Reading a nanobody interface, swap by swap

The surface covered by this nanobody is a largely helical face of a NadR/Ttd14 AAA domain-containing protein from Acetonema longum. It mixes hydrophobic and aromatic side chains with acidic glutamates.

Target sequence: MNTMRIAIAGAHGIGKSFLANQLVEQCGYPLLTGVAGKVANVMGVKTIKDMEDESIETKMAYQSLVYWEMKELELEHQSFVADRSLYDVIAYMVWYGIPAHVGMFYHELAESQPYDLIIHCPIPDGFAPPEVRNGYKGNSRHELFNGILEVLLRRSQRDKQILWLPKERDQWLSISMNAIKDMLN

Starting nanobody: QVKLEESGGGSVQAGGSLRLSCAASGHIDRILLVGWFRQVPGKEREGVARILSEPRMIWYADSVRDRFTISQDNAKNTVYLQMNSLKLEDTAIYYCTLIRLLRGGESTLEQVWGQGTQVTVSS

Co-folded model of the target and the binder:
Amino acid sequence: MNTMRIAIAGAHGIGKSFLANQLVEQCGYPLLTGVAGKVANVMGVKTIKDMEDESIETKMAYQSLVYWEMKELELEHQSFVADRSLYDVIAYMVWYGIPAHVGMFYHELAESQPYDLIIHCPIPDGFAPPEVRNGYKGNSRHELFNGILEVLLRRSQRDKQILWLPKERDQWLSISMNAIKDMLN
Amino acid sequence: QVKLEESGGGSVQAGGSLRLSCAASGHIDRILLVGWFRQVPGKEREGVARILSEPRMIWYADSVRDRFTISQDNAKNTVYLQMNSLKLEDTAIYYCTLIRLLRGGESTLEQVWGQGTQVTVSS
Repeated sequence: MNTMRIAIAGAHGIGKSFLANQLVEQCGYPLLTGVAGKVANVMGVKTIKDMEDESIETKMAYQSLVYWEMKELELEHQSFVADRSLYDVIAYMVWYGIPAHVGMFYHELAESQPYDLIIHCPIPDGFAPPEVRNGYKGNSRHELFNGILEVLLRRSQRDKQILWLPKERDQWLSISMNAIKDMLN
Repeated sequence: QVKLEESGGGSVQAGGSLRLSCAASGHIDRILLVGWFRQVPGKEREGVARILSEPRMIWYADSVRDRFTISQDNAKNTVYLQMNSLKLEDTAIYYCTLIRLLRGGESTLEQVWGQGTQVTVSS
């Protein structure tokens, strides 16, 4: 049985989707992607950026729907590469200021559906976000989100299933493929 | 194969009350969210109130907070919107909606809408 349930975790816009596509090309597993946009469309919000300006209750409903959609897609596949993990969703709940008991509820649910491998992408060397948003400059927005995500990942019951990629983005594919090959053998 | 049917709309004077009902029929399982939207002709639909199933949370738009109450009766598969202290700006077509998980197929998330019920508030 050579099934592989792989999730890529990390801040948005740092190259996760590119790595996910490269892994799918090498491994042939289904790509699980686009959940955030699909949920935004169902809720009638025109863009994910519009979601950031919504009330905390709307953000909570959005993240909860994203979580359940991702969980259902993951349950329907024996093998996959997901371009975000359930822990990324929980990290967004914390980042949006959603009450802690909501995040804890979803964290317990995520622990019941283990990944074989979580590939964590750090903020890479030379990363330059394209613009200032909500008063933040440089990498501080991405650094804050990644800090939340790393805490959540280190608190998971399956810490040894996490591949921590280096900041050298050009090494991400080779390191990830080596880890996958080692697990299949 | 889930259908939603709204009732309880009509005309009322400002300051009055109405209670909308939304009965769900068909295969009613795995519901994540139920709620009410409203639409003034020529404008986009706006959310009014919703109930998230897990964890359970109720949301109200600021414009209706403390005047409207959403509730549900699981035995009757019915969600309600109690509308008190109605204002002229509450005039709209009110739609109920639900979002549920599906198994199989191309999509695992389905949103179902009712046909709407008119609420008209006059001075």

Numbering runs sequentially along each chain and follows no antibody scheme. Every structure and binding effect here, however believable, is computed rather than measured.

At the start, the binder's CDR1 loop meets target Leu65, Trp68 and Glu72. CDR2 stretches from target Glu57 to Phe105 and Tyr106, while CDR3 reaches from target Val42 to Glu76. Each mutant is made from the best design so far, called the reference, and compared with it. Swaps are always in the binder.

Would M57I tighten or loosen the predicted grip on the target?

Result: Neither, likely. In CDR2, the binder's Met57 rests against target Glu57 and Met60. Isoleucine keeps Met60 and trades Glu57 for target Val102. One hydrophobic side chain seems to serve about as well as the other, and the starting design remains the reference.

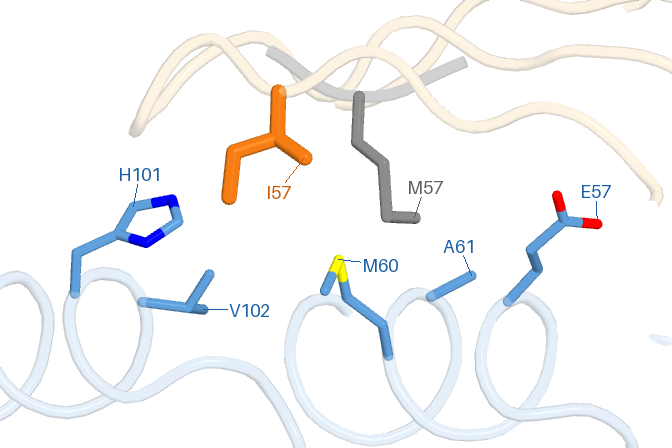
M57I beside target Glu57, Met60 and Val102, with the old side chain gray, the new one orange and target residues blue. Only one of the repeated predictions is pictured each time, with dashes for its possible hydrogen bonds; the text follows the consensus of the predictions, so the two can differ.

Does E106G+Q111N raise, lower or preserve predicted binding?

Result: It raises it. Both swaps lie in CDR3. Binder Glu106 only grazes target Lys38, and the glycine only grazes target Leu73 and Glu76. Asn111 keeps the glutamine's packing on target Val42 and adds a hydrogen bond to that residue's backbone. Elsewhere, binder Ser107 gains contact with target Leu73, while binder Gly104 lets go of target Glu76, and binder Thr108 of target Glu69 and Glu72.

The shorter amide may fit better, and losing a negative charge near an acidic surface may help, but neither swap can take the credit alone. This mutant becomes the reference.

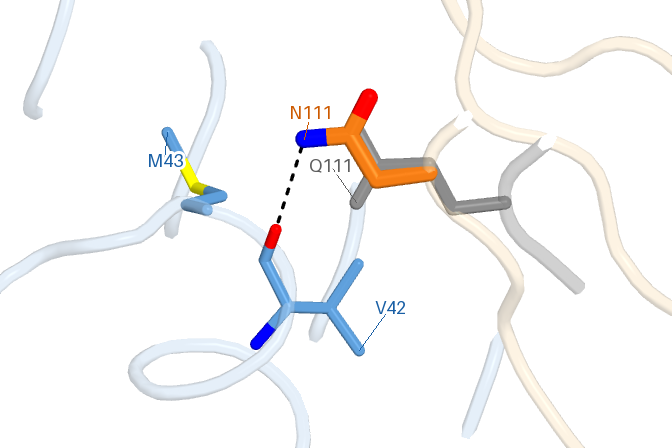
Q111N beside target Val42 and Met43.

After L32V, is the binder expected to attach better than before?

Result: No, about as before. Leu32 in CDR1 lies against target Leu65 and Trp68, and the shorter valine reaches only Leu65. Meanwhile, CDR3 recovers hydrogen bonds to target Glu69 and Glu76 but gives up packing on Glu72 and Leu73. The gains and losses may cancel, and the reference stays.

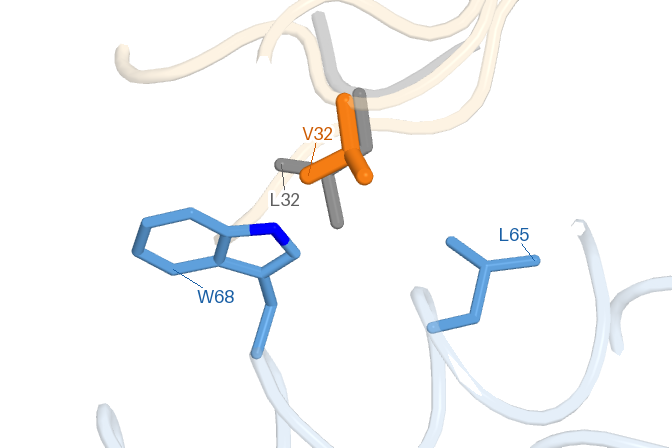
L32V beside target Leu65 and Trp68.

Weaker or stronger in the prediction: the binder with S107A+N111Y?

Result: Much weaker. In the reference, binder Ser107 touches target Leu73 and hydrogen-bonds to its backbone, while binder Asn111 does the same with target Val42. Alanine lacks the hydroxyl, and tyrosine puts a large ring where a small amide fits. Either could do harm, but the mutant has no reliable modelled position on the target, so there are no new contacts to inspect. We drop both swaps.

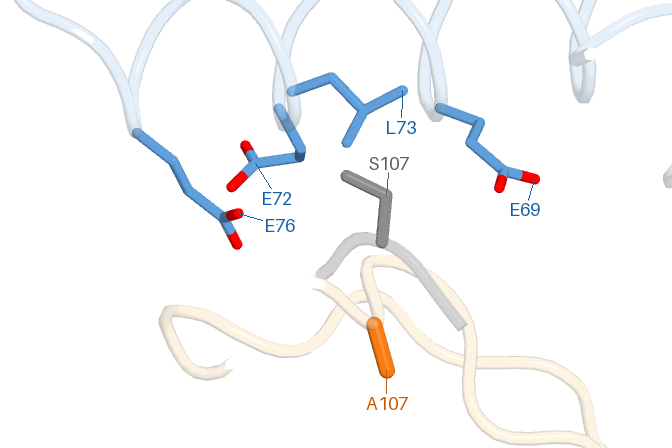
S107A beside target Glu69, Glu72, Leu73 and Glu76.

Does predicted binding survive I99R intact?

Result: No, it weakens sharply. Ile99 in CDR3 nestles against target Val42 and Leu65, and with arginine there, no convincing complex emerges. Since this swap comes alone, we can blame it directly. The likely reason is that a long, charged side chain is costly to bury between hydrophobic neighbours. Ile99 stays.

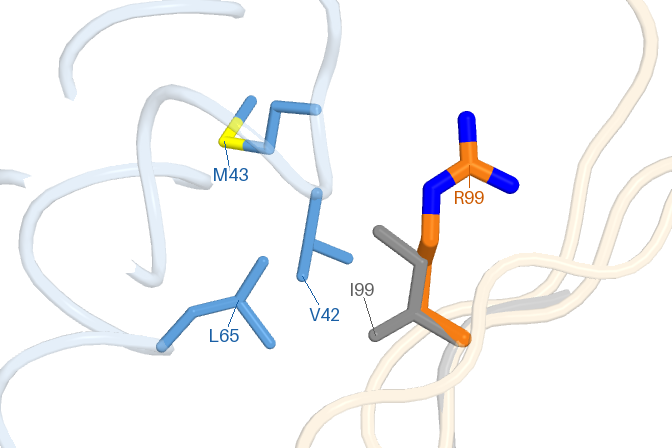
I99R laid onto the reference pose, beside target Val42, Met43 and Leu65.

Would G106D+L109R tighten or loosen the modelled grip?

Result: Loosen it, and by a lot. In CDR3, Gly106 skims target Leu73 and Glu76, while Leu109 sits against target Val39, Val42 and Glu69. The mutant cannot be placed with confidence. Aspartate might be repelled by Glu76, and arginine might suit the valines poorly even with Glu69 nearby. We cannot separate these effects, and we keep neither swap.

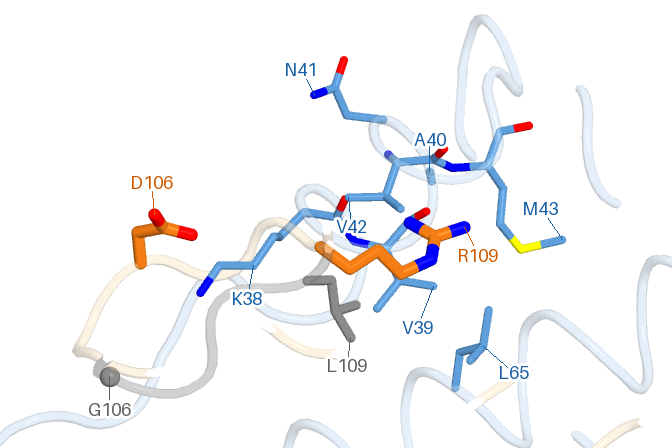
G106D+L109R laid onto the reference pose, near target Lys38, Val39, Val42 and Leu65.

Is L52F+L109R predicted to raise, lower or preserve binding?

Result: It lowers it greatly, and again the binding position is uncertain. Leu52 in CDR2 touches target Ser64, where a phenylalanine ring may be too bulky. Arginine once more replaces the binder leucine that covers target Val39 and Val42. Its presence in both mutants makes L109R a suspect, though it is never tested alone. The reference is unchanged.

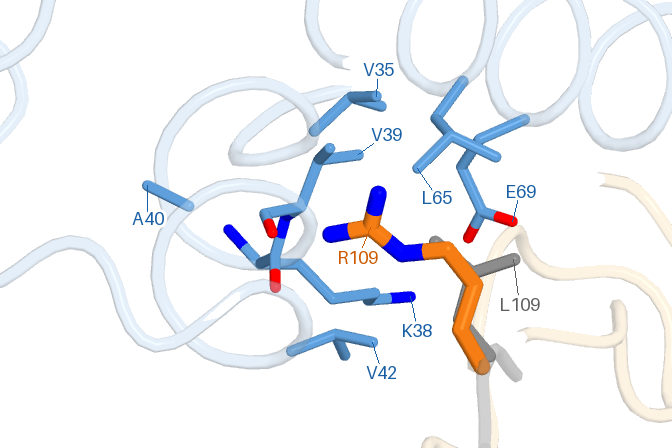
L109R laid onto the reference pose, beside target Val39, Val42, Leu65 and Glu69.

Should we expect the binder to attach better after W59N+N111M?

Result: No, it is predicted to attach far less well. Trp59 in CDR2 lies against target Glu57 and hydrogen-bonds to it, and asparagine offers much less surface. At binder position 111, methionine has no amide for bonding to the backbone of target Val42. With no trustworthy model of the complex, both explanations remain guesses. Neither swap is kept.

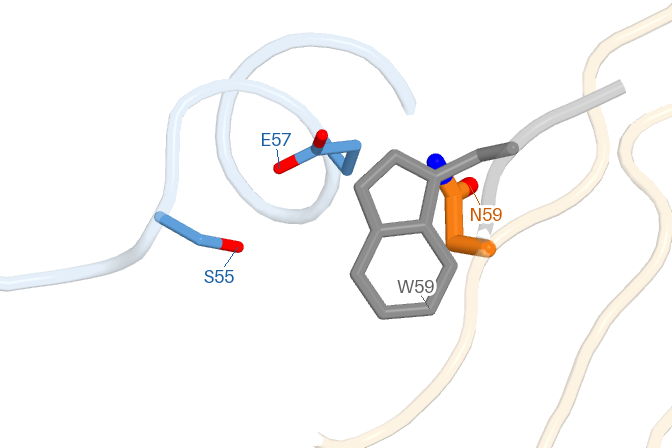
W59N beside target Ser55 and Glu57.

Weaker or stronger, as modelled: the binder with R100Q?

Result: Much stronger. Yet neither arginine nor glutamine at this CDR3 position makes a lasting contact with the target. The changes appear elsewhere: binder Arg103 settles against target Glu72, the backbone of binder Gly104 bonds to target Glu76, and binder Arg30 loses its salt bridge to Glu72.

Perhaps glutamine lets the loop take a more suitable shape, though the contacts do not establish why the gain is so large. A residue can evidently matter without touching the target. This mutant is our new reference.

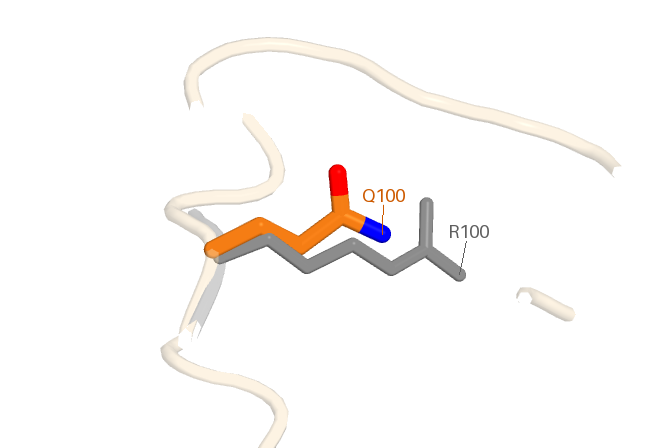
R100Q, with no target residue close enough to be drawn.

Does binding come through G104N+S107M intact in the prediction?

Result: No, it weakens greatly. In the reference, the backbones of binder Gly104, Gly106 and Ser107 all hydrogen-bond to target Glu76, as does the serine hydroxyl. Asn104 has no stable contact, Met107 retains only the packing on target Glu72, and Gly106 loses its bond too. Binder Asn111 also stops packing on target Val42.

New contacts from binder Met57 to target His101 and from binder Leu109 to target Leu65 do not make up the difference. The larger side chains probably disturb the turn that cradles Glu76, and we drop both.

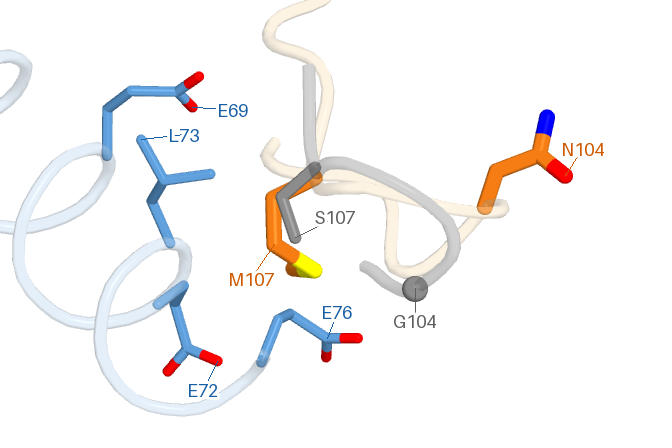
G104N+S107M beside target Glu69, Glu72, Leu73 and Glu76.

Would M57T+G106M tighten or loosen the computed grip?

Result: Loosen it considerably. Binder Met57 now touches target Met60 and Val102, and the smaller threonine keeps only Met60. Binder Met106 merely brushes target Glu76, without the glycine's backbone bond. Binder Gly105 picks up a bond to Glu76, but binder Leu33 leaves target Ala61. Reduced hydrophobic cover, a reshaped turn or both could be responsible. The reference holds.

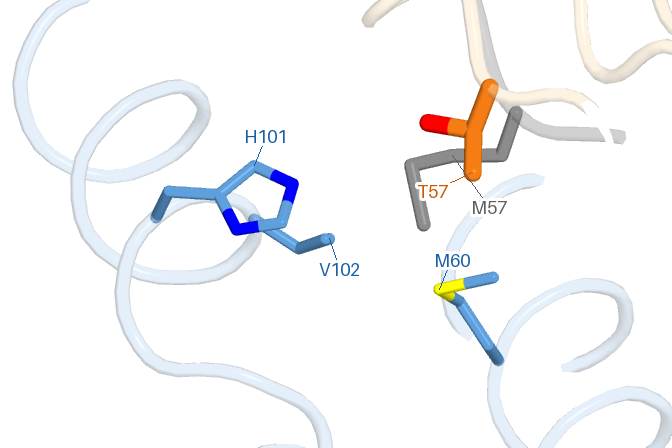
M57T beside target Met60, His101 and Val102.

Does E54M+G104S raise, lower or preserve the expected binding?

Result: It lowers it. Glu54 in CDR2 rests on target Trp68 and Phe105, with backbone hydrogen bonds to target Trp68 and Tyr106. Methionine keeps all this except the bond to Trp68. In CDR3, Ser104 loses the glycine's bond to target Glu76, and Ser107 comes away from target Glu72. Each swap coincides with a lost hydrogen bond, so either may contribute, and neither is carried forward.

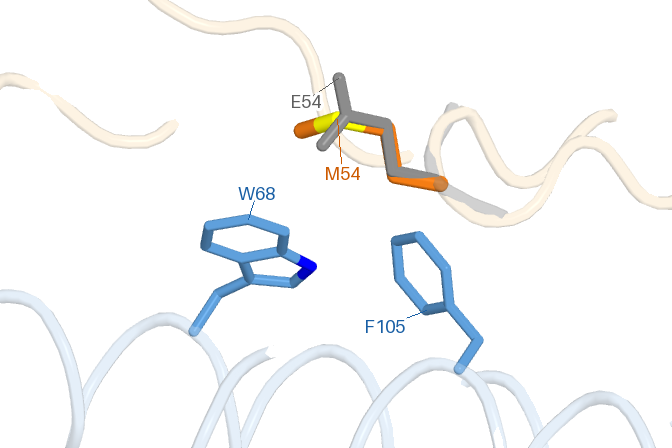
E54M beside target Trp68 and Phe105.

After M57I+G105N, does the modelled binder attach better than before?

Result: Yes, it attaches better. Binder Ile57 keeps target Met60 but loses the methionine's contact with target Val102. Binder Asn105, like the glycine before it, hardly touches target Glu76. These contacts do not explain the gain. M57I alone changed little, which hints at G105N, but that comparison used an earlier reference. Both swaps enter the new reference.

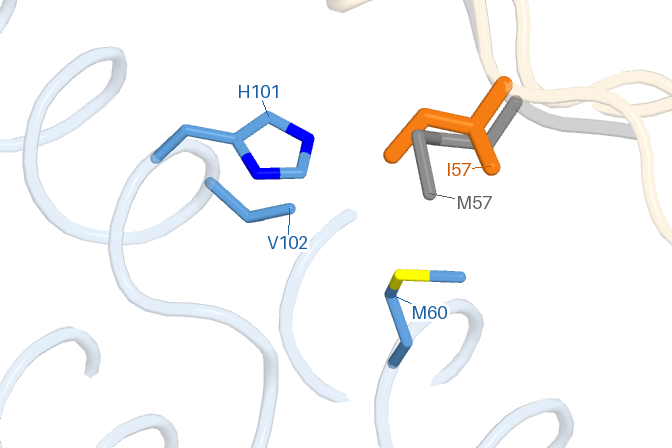
M57I beside target Met60, His101 and Val102.

Weaker or stronger by prediction: the binder with S107A?

Result: Neither. Alanine loses the serine's side-chain bond to target Glu76, but keeps the backbone bond and the packing on target Glu72, and adds contact with target Leu73. The hydroxyl therefore looks dispensable here. That casts suspicion on the tyrosine in S107A+N111Y, although the reference has since changed. With no clear gain, Ser107 stays.

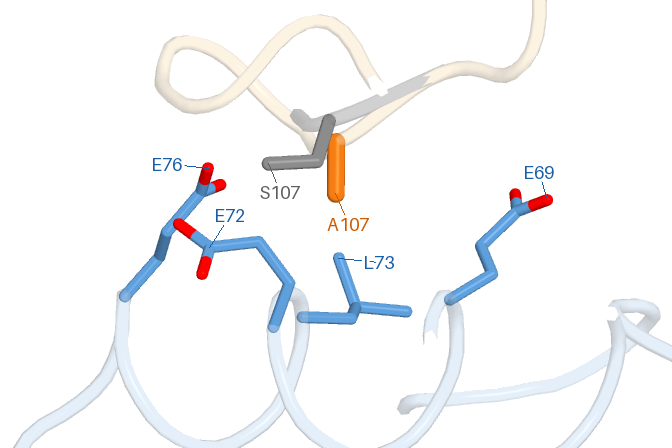
S107A beside target Glu69, Glu72, Leu73 and Glu76.

Is binding predicted to survive G104S+S107G intact?

Result: No, it weakens. Binder Ser104 loses steady contact with the target, and binder Gly107 only skims target Glu69 and Glu72. The hydrogen bonds from binder positions 104, 106 and 107 to target Glu76 all disappear. Every mutant replacing Gly104 has lost its bond and fared worse, suggesting that the turn needs glycine's backbone freedom there, though each carried another swap. We keep the reference.

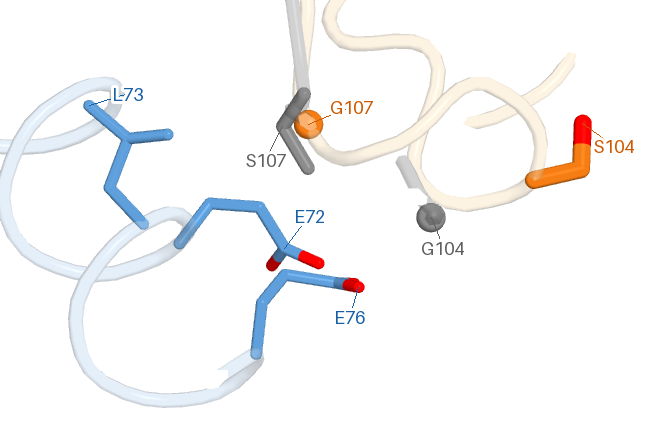
G104S+S107G beside target Glu72, Leu73 and Glu76.

Would R50N+P55M tighten or loosen the predicted grip?

Result: Loosen it greatly. In CDR2, Arg50 forms a salt bridge with target Glu57, and Pro55 lies against target Phe105 and Tyr106. Asparagine removes the positive charge, and methionine replaces a rigid ring with a flexible chain. Either loss could matter, but no dependable complex emerges to show which. Neither swap is kept.

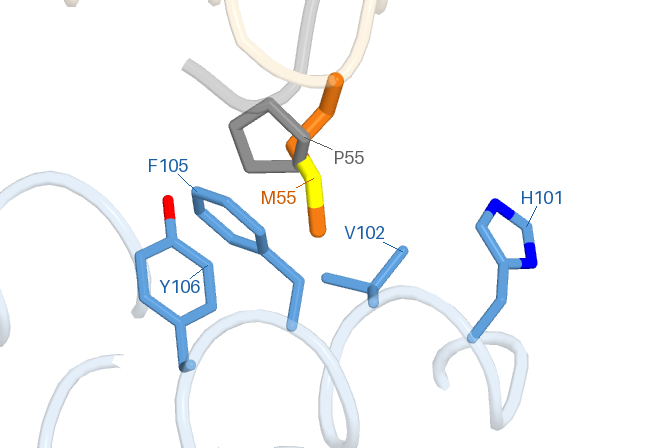
P55M beside target His101, Val102, Phe105 and Tyr106.

The best design overall thus carries M57I+R100Q+G105N+E106G+Q111N. It is predicted to bind far better than the starting nanobody, and its interface is modelled with confidence.

Final sequence: QVKLEESGGGSVQAGGSLRLSCAASGHIDRILLVGWFRQVPGKEREGVARILSEPRIIWYADSVRDRFTISQDNAKNTVYLQMNSLKLEDTAIYYCTLIQLLRGNGSTLENVWGQGTQVTVSS

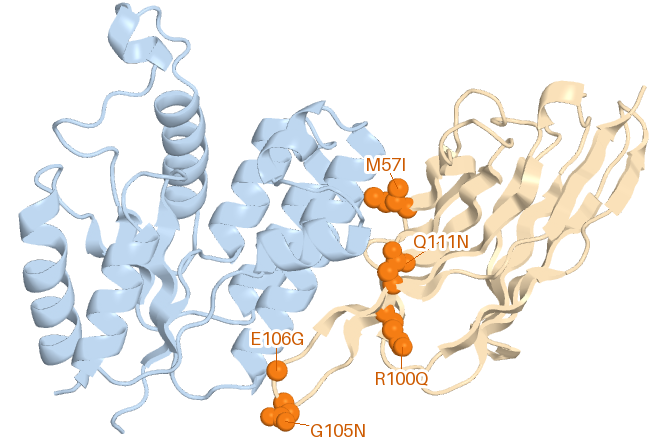
The whole final complex, with the target pale blue, the binder pale orange and the side chains that differ from the start as orange spheres.

So what does this target want from a binder? The predictions favor hydrophobic side chains at binder positions 99 and 109, covering target Val39, Val42 and Leu65, with a short amide at 111 bonding to the backbone of Val42. At target Glu76 they favor a CDR3 turn that offers backbone hydrogen bonds, with glycine at 104 and 106 and serine or alanine at 107. Away from direct contact, they prefer glutamine to arginine at binder position 100.

In the other loops, the favored designs keep binder Arg50 and Trp59 against target Glu57, binder Leu52 against target Ser64, and binder Glu54 and Pro55 against the target's aromatic rings. Leucine or valine serves at binder position 32, and methionine or isoleucine at 57.

The clearest thing to avoid is arginine at binder position 99. With less certainty, because the swaps came in pairs, the predictions also discourage arginine at 109, bulky residues at 111 and changes that pull the CDR3 turn away from target Glu76.